Substitutions in a minibinder against a DUF86 domain-containing protein

The target is a DUF86 domain-containing protein from Dysgonomonadaceae.

Target sequence: MYERILTIETLEQIETTVENLLKSTVHIEETDELTKSADGMLRLNGICMSFIIIGEEIKRIDRYTKKQFLPNYPSIPWNDIMGMRDRIAHGYFEIDIDVIFDTLKNDIPPLLAVIKQMKKDITISE

Starting minibinder: MLREAYRRLRERYPDADDIARFFLLQYELLLRFIEEQGPVDPEVIRLMADAARVYFEGIDDEILELALAFLRAAAEASEERRRQ

This is the structural model for those sequences.
Amino acid sequence: MYERILTIETLEQIETTVENLLKSTVHIEETDELTKSADGMLRLNGICMSFIIIGEEIKRIDRYTKKQFLPNYPSIPWNDIMGMRDRIAHGYFEIDIDVIFDTLKNDIPPLLAVIKQMKKDITISE
Amino acid sequence: MLREAYRRLRERYPDADDIARFFLLQYELLLRFIEEQGPVDPEVIRLMADAARVYFEGIDDEILELALAFLRAAAEASEERRRQ
Repeated sequence: MYERILTIETLEQIETTVENLLKSTVHIEETDELTKSADGMLRLNGICMSFIIIGEEIKRIDRYTKKQFLPNYPSIPWNDIMGMRDRIAHGYFEIDIDVIFDTLKNDIPPLLAVIKQMKKDITISE
Repeated sequence: MLREAYRRLRERYPDADDIARFFLLQYELLLRFIEEQGPVDPEVIRLMADAARVYFEGIDDEILELALAFLRAAAEASEERRRQ
């Protein structure tokens, strides 16, 4: 019961974070847009901050659910997303911007769809 | 104003948390950009504020308030630069 409430709240936080991230980056179509101007680099920094907190929130779900919830949604590379937090926090100046862009374009949109399904599944479940 | 808000945040910042150190680095880079380059897209500042709220809420409310005060000052400084 308490664990379920925390999981729902965490899913809502992830959903909000991912929606805001996608909305703020919808016009970014190439990595050059992040690297060719000082404006682009600042946006890259915001994207990296979002990736860190998404990874932390996913770790909270694993903790609250004793690692039994995320495996029901195998289409998402949960360990890669959680591992991105470590790569950014420890190696920011060495991080491959192509990896950041790939994550943003290929991993984040499917994550949003799965988060919405997870909220539906846990809310309907009794 | 902006530099003063940054100094207050940096003085209270815990050194042991690698995520918090990463956020402080991003705030320093934002400060330097506004001082040296000019206005910044308000969406960048909003994205940083959203991240701070998610990360620091319930962990360290003082750091959260200082980070939000810094980001508010950055938005004001950026707008001032845009008018010039």

All structures here are modelled, so every effect on binding is a prediction and not a measurement.

The first trial makes Phe22→Val in the binder's second helix, and it ranks worse than the start. Valine is smaller than phenylalanine and less suited to a helix, but neither sequence has a reliable placement on the target, so there are no contacts to explain the drop. The starting sequence remains the working design.

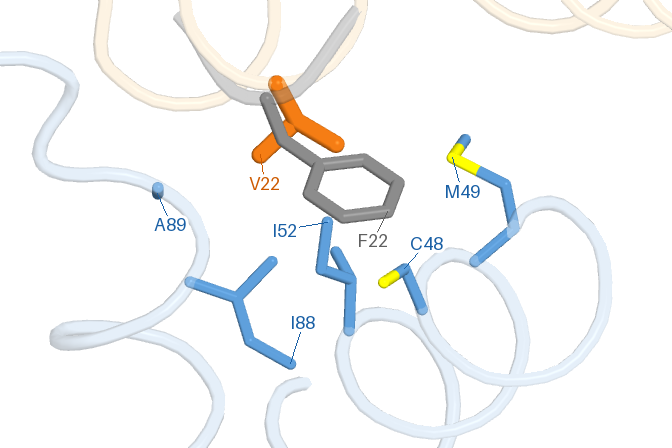
Phe22→Val near target Met49, Ile52 and Ile88, with the old binder laid onto the new pose; close-ups show the old side chain gray, the new one orange and target residues blue. The close-ups each come from a single predicted structure, whose polar contacts are dashed; only those that persist from model to model count as bonds in the text.

Leu30→Ala/Val44→Arg/Leu47→Met scores below the working design. It trims a leucine in helix 2, while helix 3 gains a positive charge and a more flexible hydrophobic side chain. The binding mode is still uncertain, and the three effects cannot be separated.

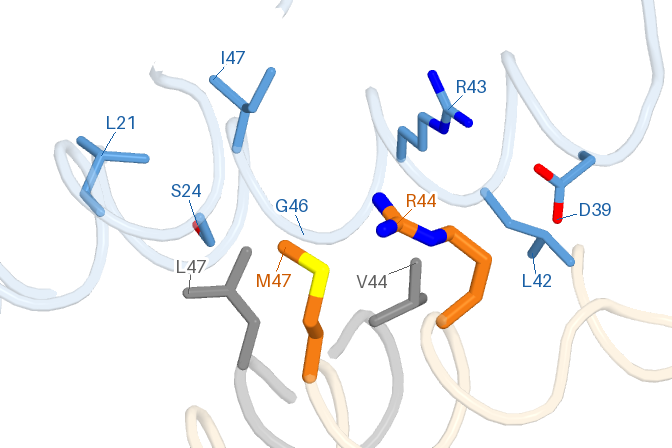
Leu47→Met and Val44→Arg, with target Leu21, Ser24, Leu42 and Arg43.

With Phe22→Met/Phe23→Met, the ranking falls. Both helix 2 positions stay hydrophobic but exchange rigid rings for flexible chains. That could make a less well-defined packing surface, though there is no dependable complex to check it against.

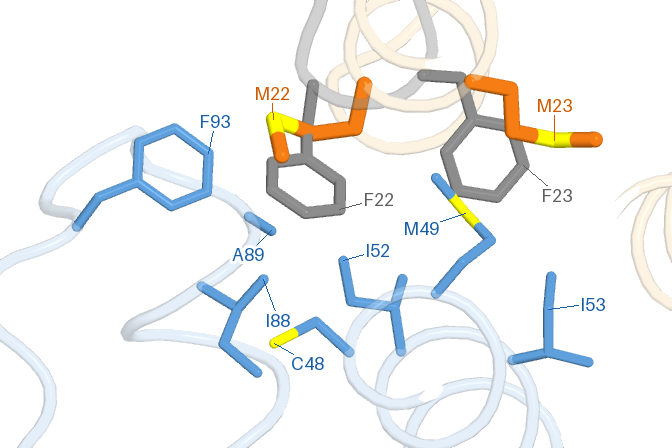
Phe22→Met/Phe23→Met, with target Met49, Ile52, Ile53 and Ile88.

Phe23→Tyr/Glu43→Lys/Ile59→Asp ranks worse. It adds a hydroxyl in helix 2, reverses a charge in helix 3 and puts an acid in place of a hydrophobic loop residue. Any of these could matter, and the model again fails to settle on a pose.

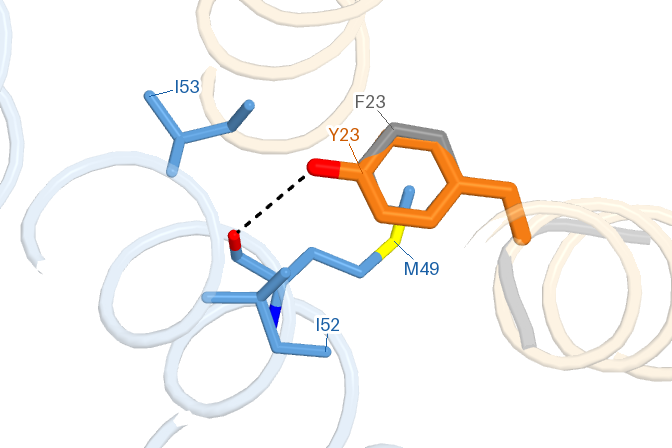
Phe23→Tyr beside target Met49, Ile52 and Ile53.

The next trial, Gln26→Phe/Pro39→Glu/Val54→Thr, comes in below the working design. Helix 2 swaps an amide for a ring, the following loop loses a stiffening proline, and helix 3 becomes a little more polar. With the docking unresolved, the cause is unknown.

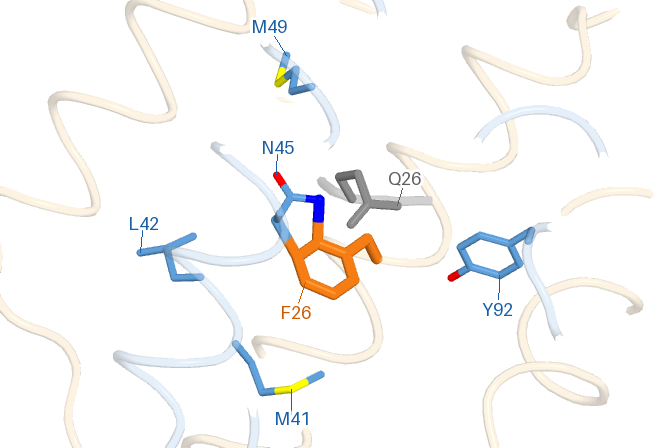
Gln26→Phe among target Leu42, Asn45, Met49 and Tyr92.

Phe22→Met on its own also ranks worse. No trustworthy contacts emerge, but valine and methionine have now each fallen short as single substitutions, which suggests a preference for the ring at binder position 22.

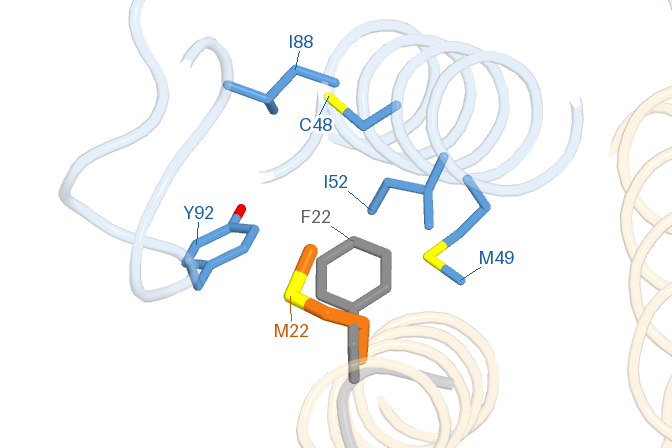
Phe22→Met, with target Cys48, Met49, Ile52 and Ile88.

For Phe23→Lys, the score goes down. A charged side chain would be costly if this part of helix 2 has to be buried, although that is only an inference while the binder's position remains uncertain.

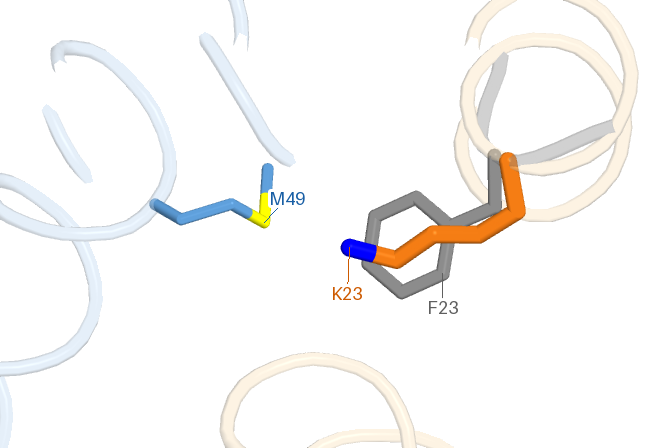
Phe23→Lys near target Met49, with the old binder laid onto the new pose.

Val40→Ile/Leu47→Ile ranks below the working design, which is still the starting sequence. These are conservative changes, one extra carbon in the loop and a shifted branch point in helix 3. They yield no convincing complex and so no structural explanation.

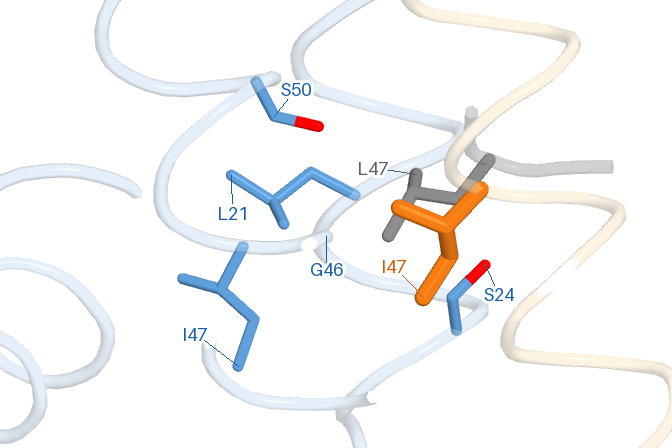
Leu47→Ile, with target Leu21, Ser24, Gly46 and Ile47.

Phe33→His scores far above the start and becomes the working design. The binder now takes a well-defined pose, in which His33 on helix 2 rests against target Ala38, Asp39 and Leu42 and hydrogen bonds to Asp39. Histidine keeps a flat ring for packing and adds nitrogens that can pair with a carboxylate, which phenylalanine cannot do. The gain belongs to this one substitution, and that polar match is a plausible reason for it.

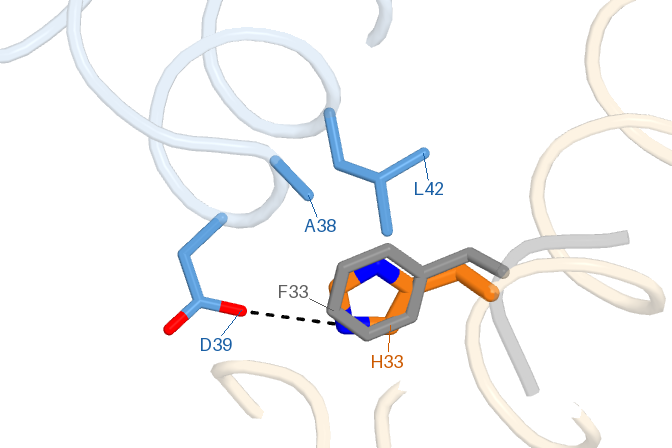
Phe33→His, with target Ala38, Asp39 and Leu42.

With Leu30→Gln/Leu47→Asn/Tyr55→Phe, the modelled interaction gets much weaker, and the substitutions are dropped. In the working design, binder Leu30 grazes target Leu42, Leu47 lies against Leu21, Ser24 and Gly46, and Tyr55 meets Ile53. Afterwards the pose is no longer reliable. Putting a short amide on the largely nonpolar patch under Leu47 is a likely contributor, but this trial does not isolate it.

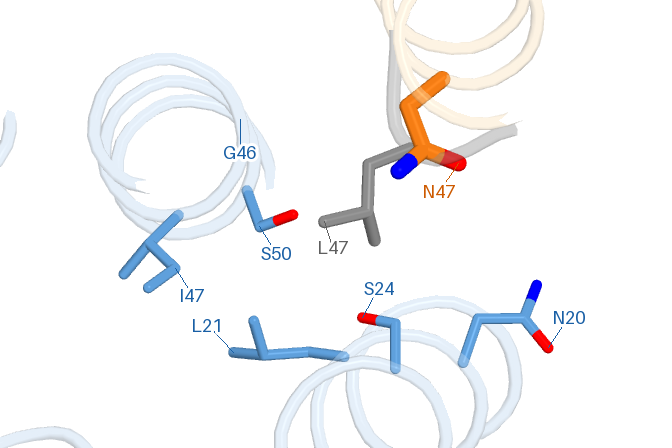
Leu47→Asn, with target Asn20, Leu21, Ser24 and Gly46.

Ile19→Ala ranks worse, so isoleucine stays. From helix 2, Ile19 packs against target Ile52, Glu56 and Arg85, whereas alanine only brushes those residues and Ala89. Binder Phe23 picks up contact with Ile52, apparently without making up the loss. The site seems to need enough hydrocarbon to reach across, even though two of its neighbours carry charges.

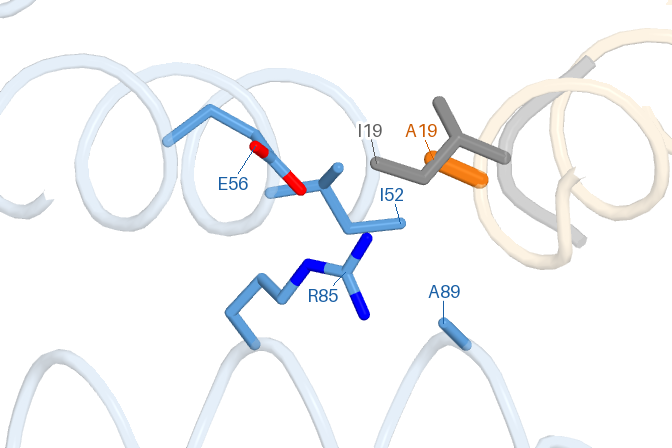
Ile19→Ala, with target Ile52, Glu56, Arg85 and Ala89.

Asp18→Ser/Gln37→Tyr/Asp50→His scores about level with the working design and is not adopted. In helix 2, Asp18 has a salt bridge to target Arg85 and a hydrogen bond to His90, while serine makes only glancing contact with Ala89 and His90. Tyr37 sits on target Ala38 as the glutamine does. In helix 3, His50 gives up the aspartate's hydrogen bond to target Asn20, but bonds to Thr17 and packs against Thr16 and Thr17. Binder Phe23 also reaches target Ile52. Gains and losses may cancel, or each may simply be small.

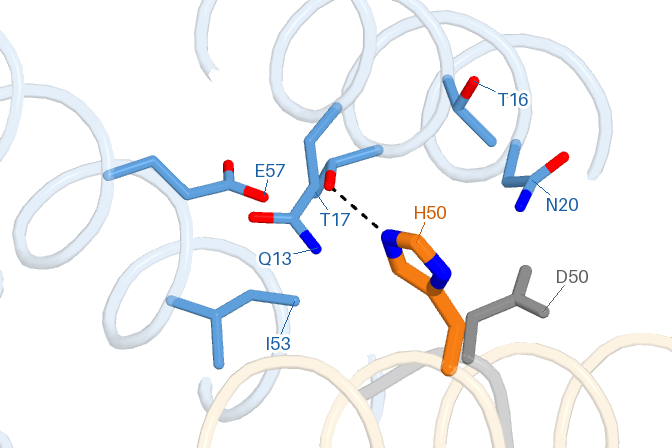
Asp50→His, with target Thr16, Thr17 and Asn20.

Phe23→Gln/Ala51→Val ranks far worse and is discarded. Binder Phe23 and Ala51 approach target Met49 and Ile53 from different helices, and changing both leaves the complex without a dependable pose. Glutamine brings a polar group to a greasy surface, and valine may crowd a space that suits a methyl group. Either or both could be responsible.

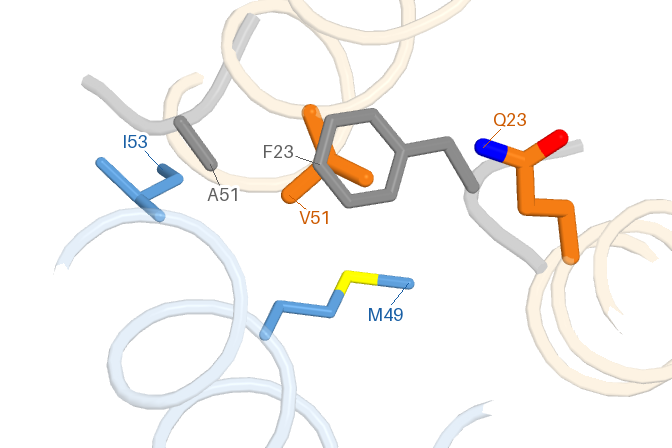
Ala51→Val and Phe23→Gln, with target Met49 and Ile53.

The modelled interaction becomes much weaker with Ile19→Pro/Glu43→Asn, so the working design stands. Before the change, Ile19 covers target Ile52, Glu56 and Arg85, and binder Glu43 in helix 3 hydrogen bonds to Ser24. After it, the placement is uncertain. Proline, like alanine, lacks isoleucine's reach and also constrains the backbone, while asparagine may be too short for Ser24. Their shares of the loss are unknown.

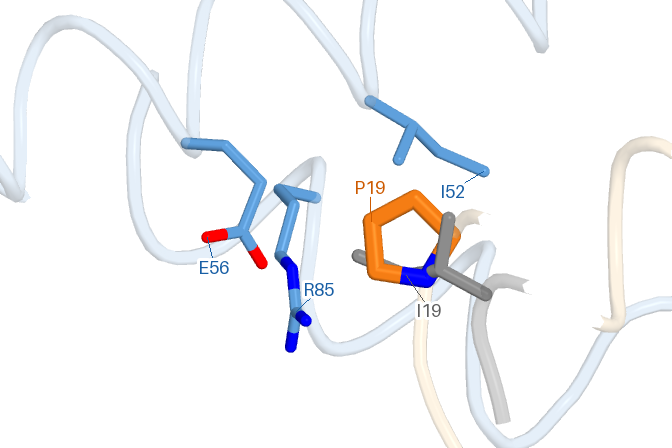
Ile19→Pro, with target Ile52, Glu56 and Arg85.

Asp18→Glu scores below the working design and is left out. Glutamate keeps the hydrogen bond to target His90 and packs against His90 and Ala89, but the salt bridge to Arg85 disappears. Binder Leu25 gains a contact with target Phe93. The extra methylene probably positions the charge less well. Serine also lost this bridge with no net penalty, though its accompanying substitutions may have compensated.

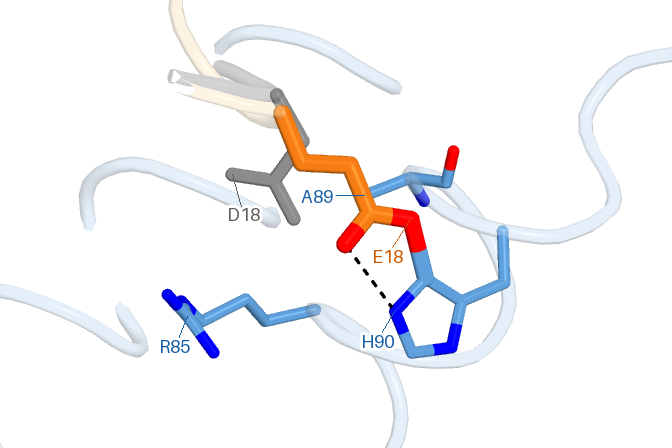
Asp18→Glu, with target Arg85, Ala89 and His90.

Glu43→Arg/Leu47→Glu ranks far worse and is not kept. Binder Arg43 loses the glutamate's hydrogen bond to target Ser24 and lies close to the target's own Arg43, bringing like charges together. Glu47 bonds to Ser24 but gives up the leucine's packing on Leu21 and Gly46. Binder Asp41 and Val44 lose their salt bridge and packing with target Arg43, and Asp50 loses its bond to Asn20. The only gain elsewhere is binder Leu25 meeting target Phe93. Repulsion and lost hydrophobic cover both plausibly contribute.

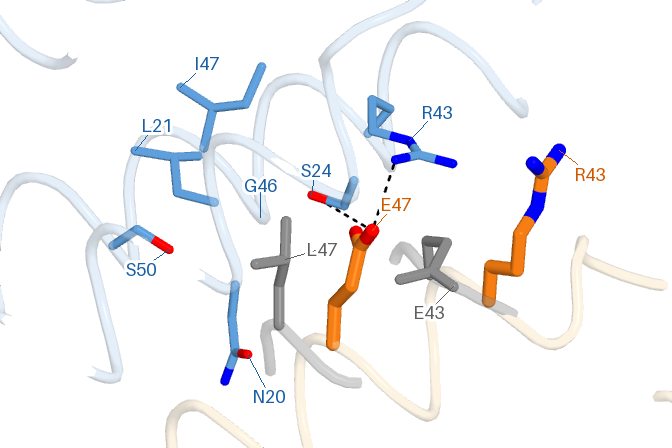
Leu47→Glu and Glu43→Arg, with target Leu21, Ser24, Arg43 and Gly46.

Met48→Tyr/Asp50→Asn/Ile63→Val ranks better, and all three substitutions enter the working design. In helix 3, Met48 packs only against target Met49. Tyrosine extends that to Asn45 and Gly46 and hydrogen bonds to the backbone of Leu42. Asn50 loses the bond to target Asn20 and just skims Asn20 and Ile53, while position 63 in helix 4 has no persistent target contact either way. The design improves even though binder Tyr55 loses its packing on target Ile53 and binder Arg46 comes near the like-charged Lys23. Tyr48 is the likeliest source, since glycine leaves room for a ring to lie close to the target helix, but it is not tested alone.

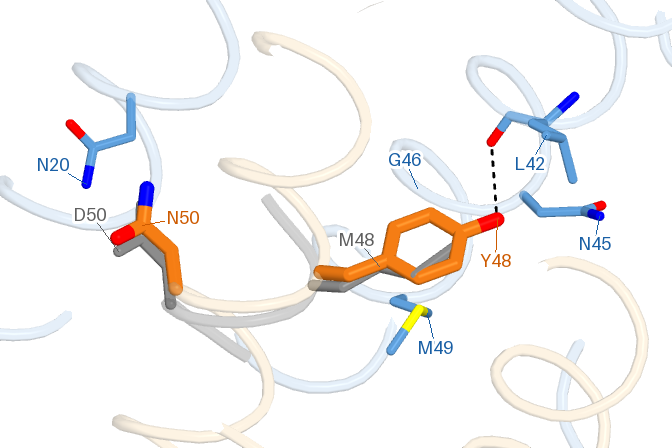
Met48→Tyr and Asp50→Asn, with target Asn20, Leu42, Asn45, Gly46 and Met49.

With Tyr27→Lys/Tyr48→Lys, the design scores far below the working design, and both tyrosines are retained. Tyr27 in helix 2 has only a light contact with target Met49, whereas Tyr48 supplies broad packing and the backbone hydrogen bond. With two lysines, the model cannot place the binder reliably. This fits a need for an uncharged, bulky residue at 48, although Tyr27 could also be supporting the binder's fold.

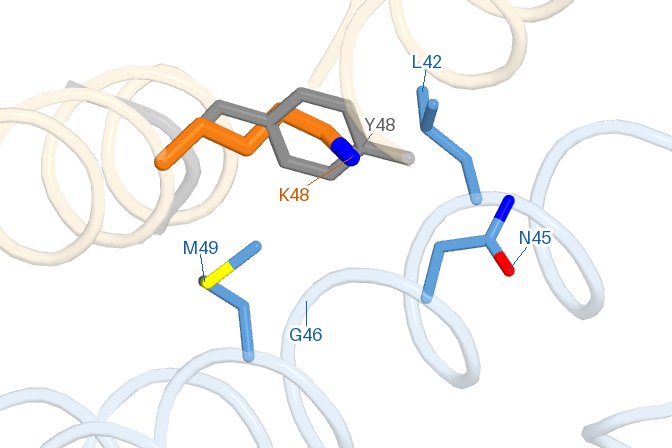
Tyr48→Lys, with target Leu42, Asn45, Gly46 and Met49.

Leu29→Asn/Glu57→Arg makes the modelled interaction stronger and is carried forward. Asn29 in helix 2 skims target Leu42 and Asn45 just as the leucine does. In the loop after helix 3, binder Glu57 has no consistent target contact, and arginine only grazes Gln13. These slight contacts do not explain the improvement.

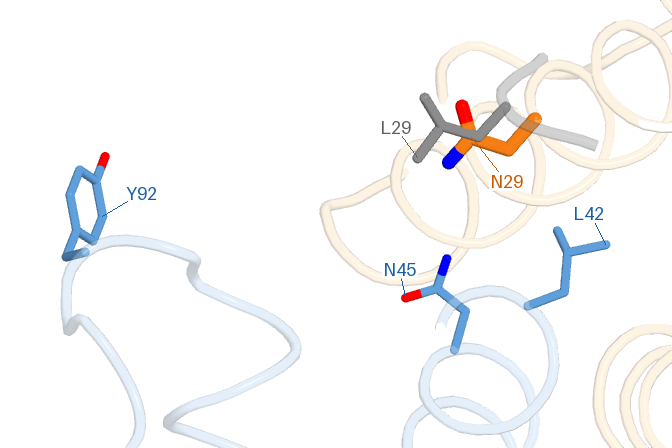
Leu29→Asn, with target Leu42, Asn45 and Tyr92.

The best design overall carries Leu29→Asn/Phe33→His/Met48→Tyr/Asp50→Asn/Glu57→Arg/Ile63→Val. It ranks far better than the start, and its interface is predicted with confidence.

Final sequence: MLREAYRRLRERYPDADDIARFFLLQYENLLRHIEEQGPVDPEVIRLYANAARVYFRGIDDEVLELALAFLRAAAEASEERRRQ

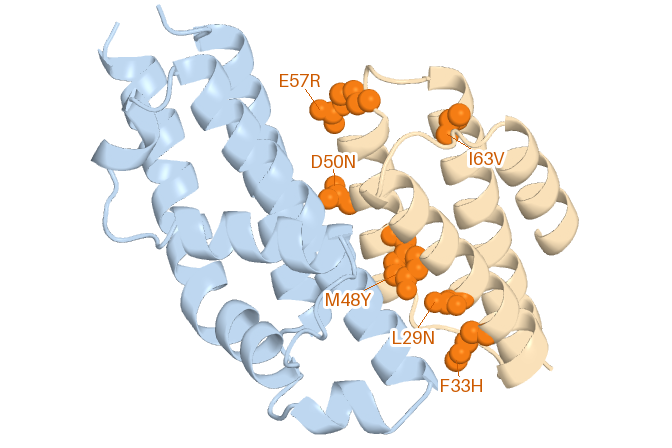
The whole final complex, with the target pale blue, the binder pale orange and side chains that differ from the start as orange spheres.

The predictions favor a binder that lays helices 2 and 3 over the hydrophobic surface around target Met49, Ile52 and Ile53. Phenylalanines at binder positions 22 and 23 cover it, with Phe22 also reaching Cys48 and Ile88. Ile19 supplies bulk against target Ile52 and Arg85, a small Ala51 fits against Met49 and Ile53, and Val54 meets Gln13, Ile53 and Glu57. Binder Leu47 covers target Leu21 and Gly46, and Tyr48 combines ring packing with a hydrogen bond to the Leu42 backbone. Binder Val40 and Val44 add packing on target Leu42.

Around that core, the models favor well-placed polar groups. The clearest is histidine at binder position 33, facing target Asp39. In the final complex, binder Asp41 forms a salt bridge with target Arg43, Gln26 hydrogen bonds to Asn45, Asn50 to Thr17, and Asp18 to His90. Aspartate is preferred over glutamate at 18, although its earlier bridge to target Arg85 is absent from the final model.

The predictions argue against shrinking binder Ile19 or replacing the rings at 22 and 23. On evidence from combined substitutions, they also disfavor a polar residue at 47, lysine at 48, extra bulk at 51, and a positive charge at 43 beside the target's Arg43.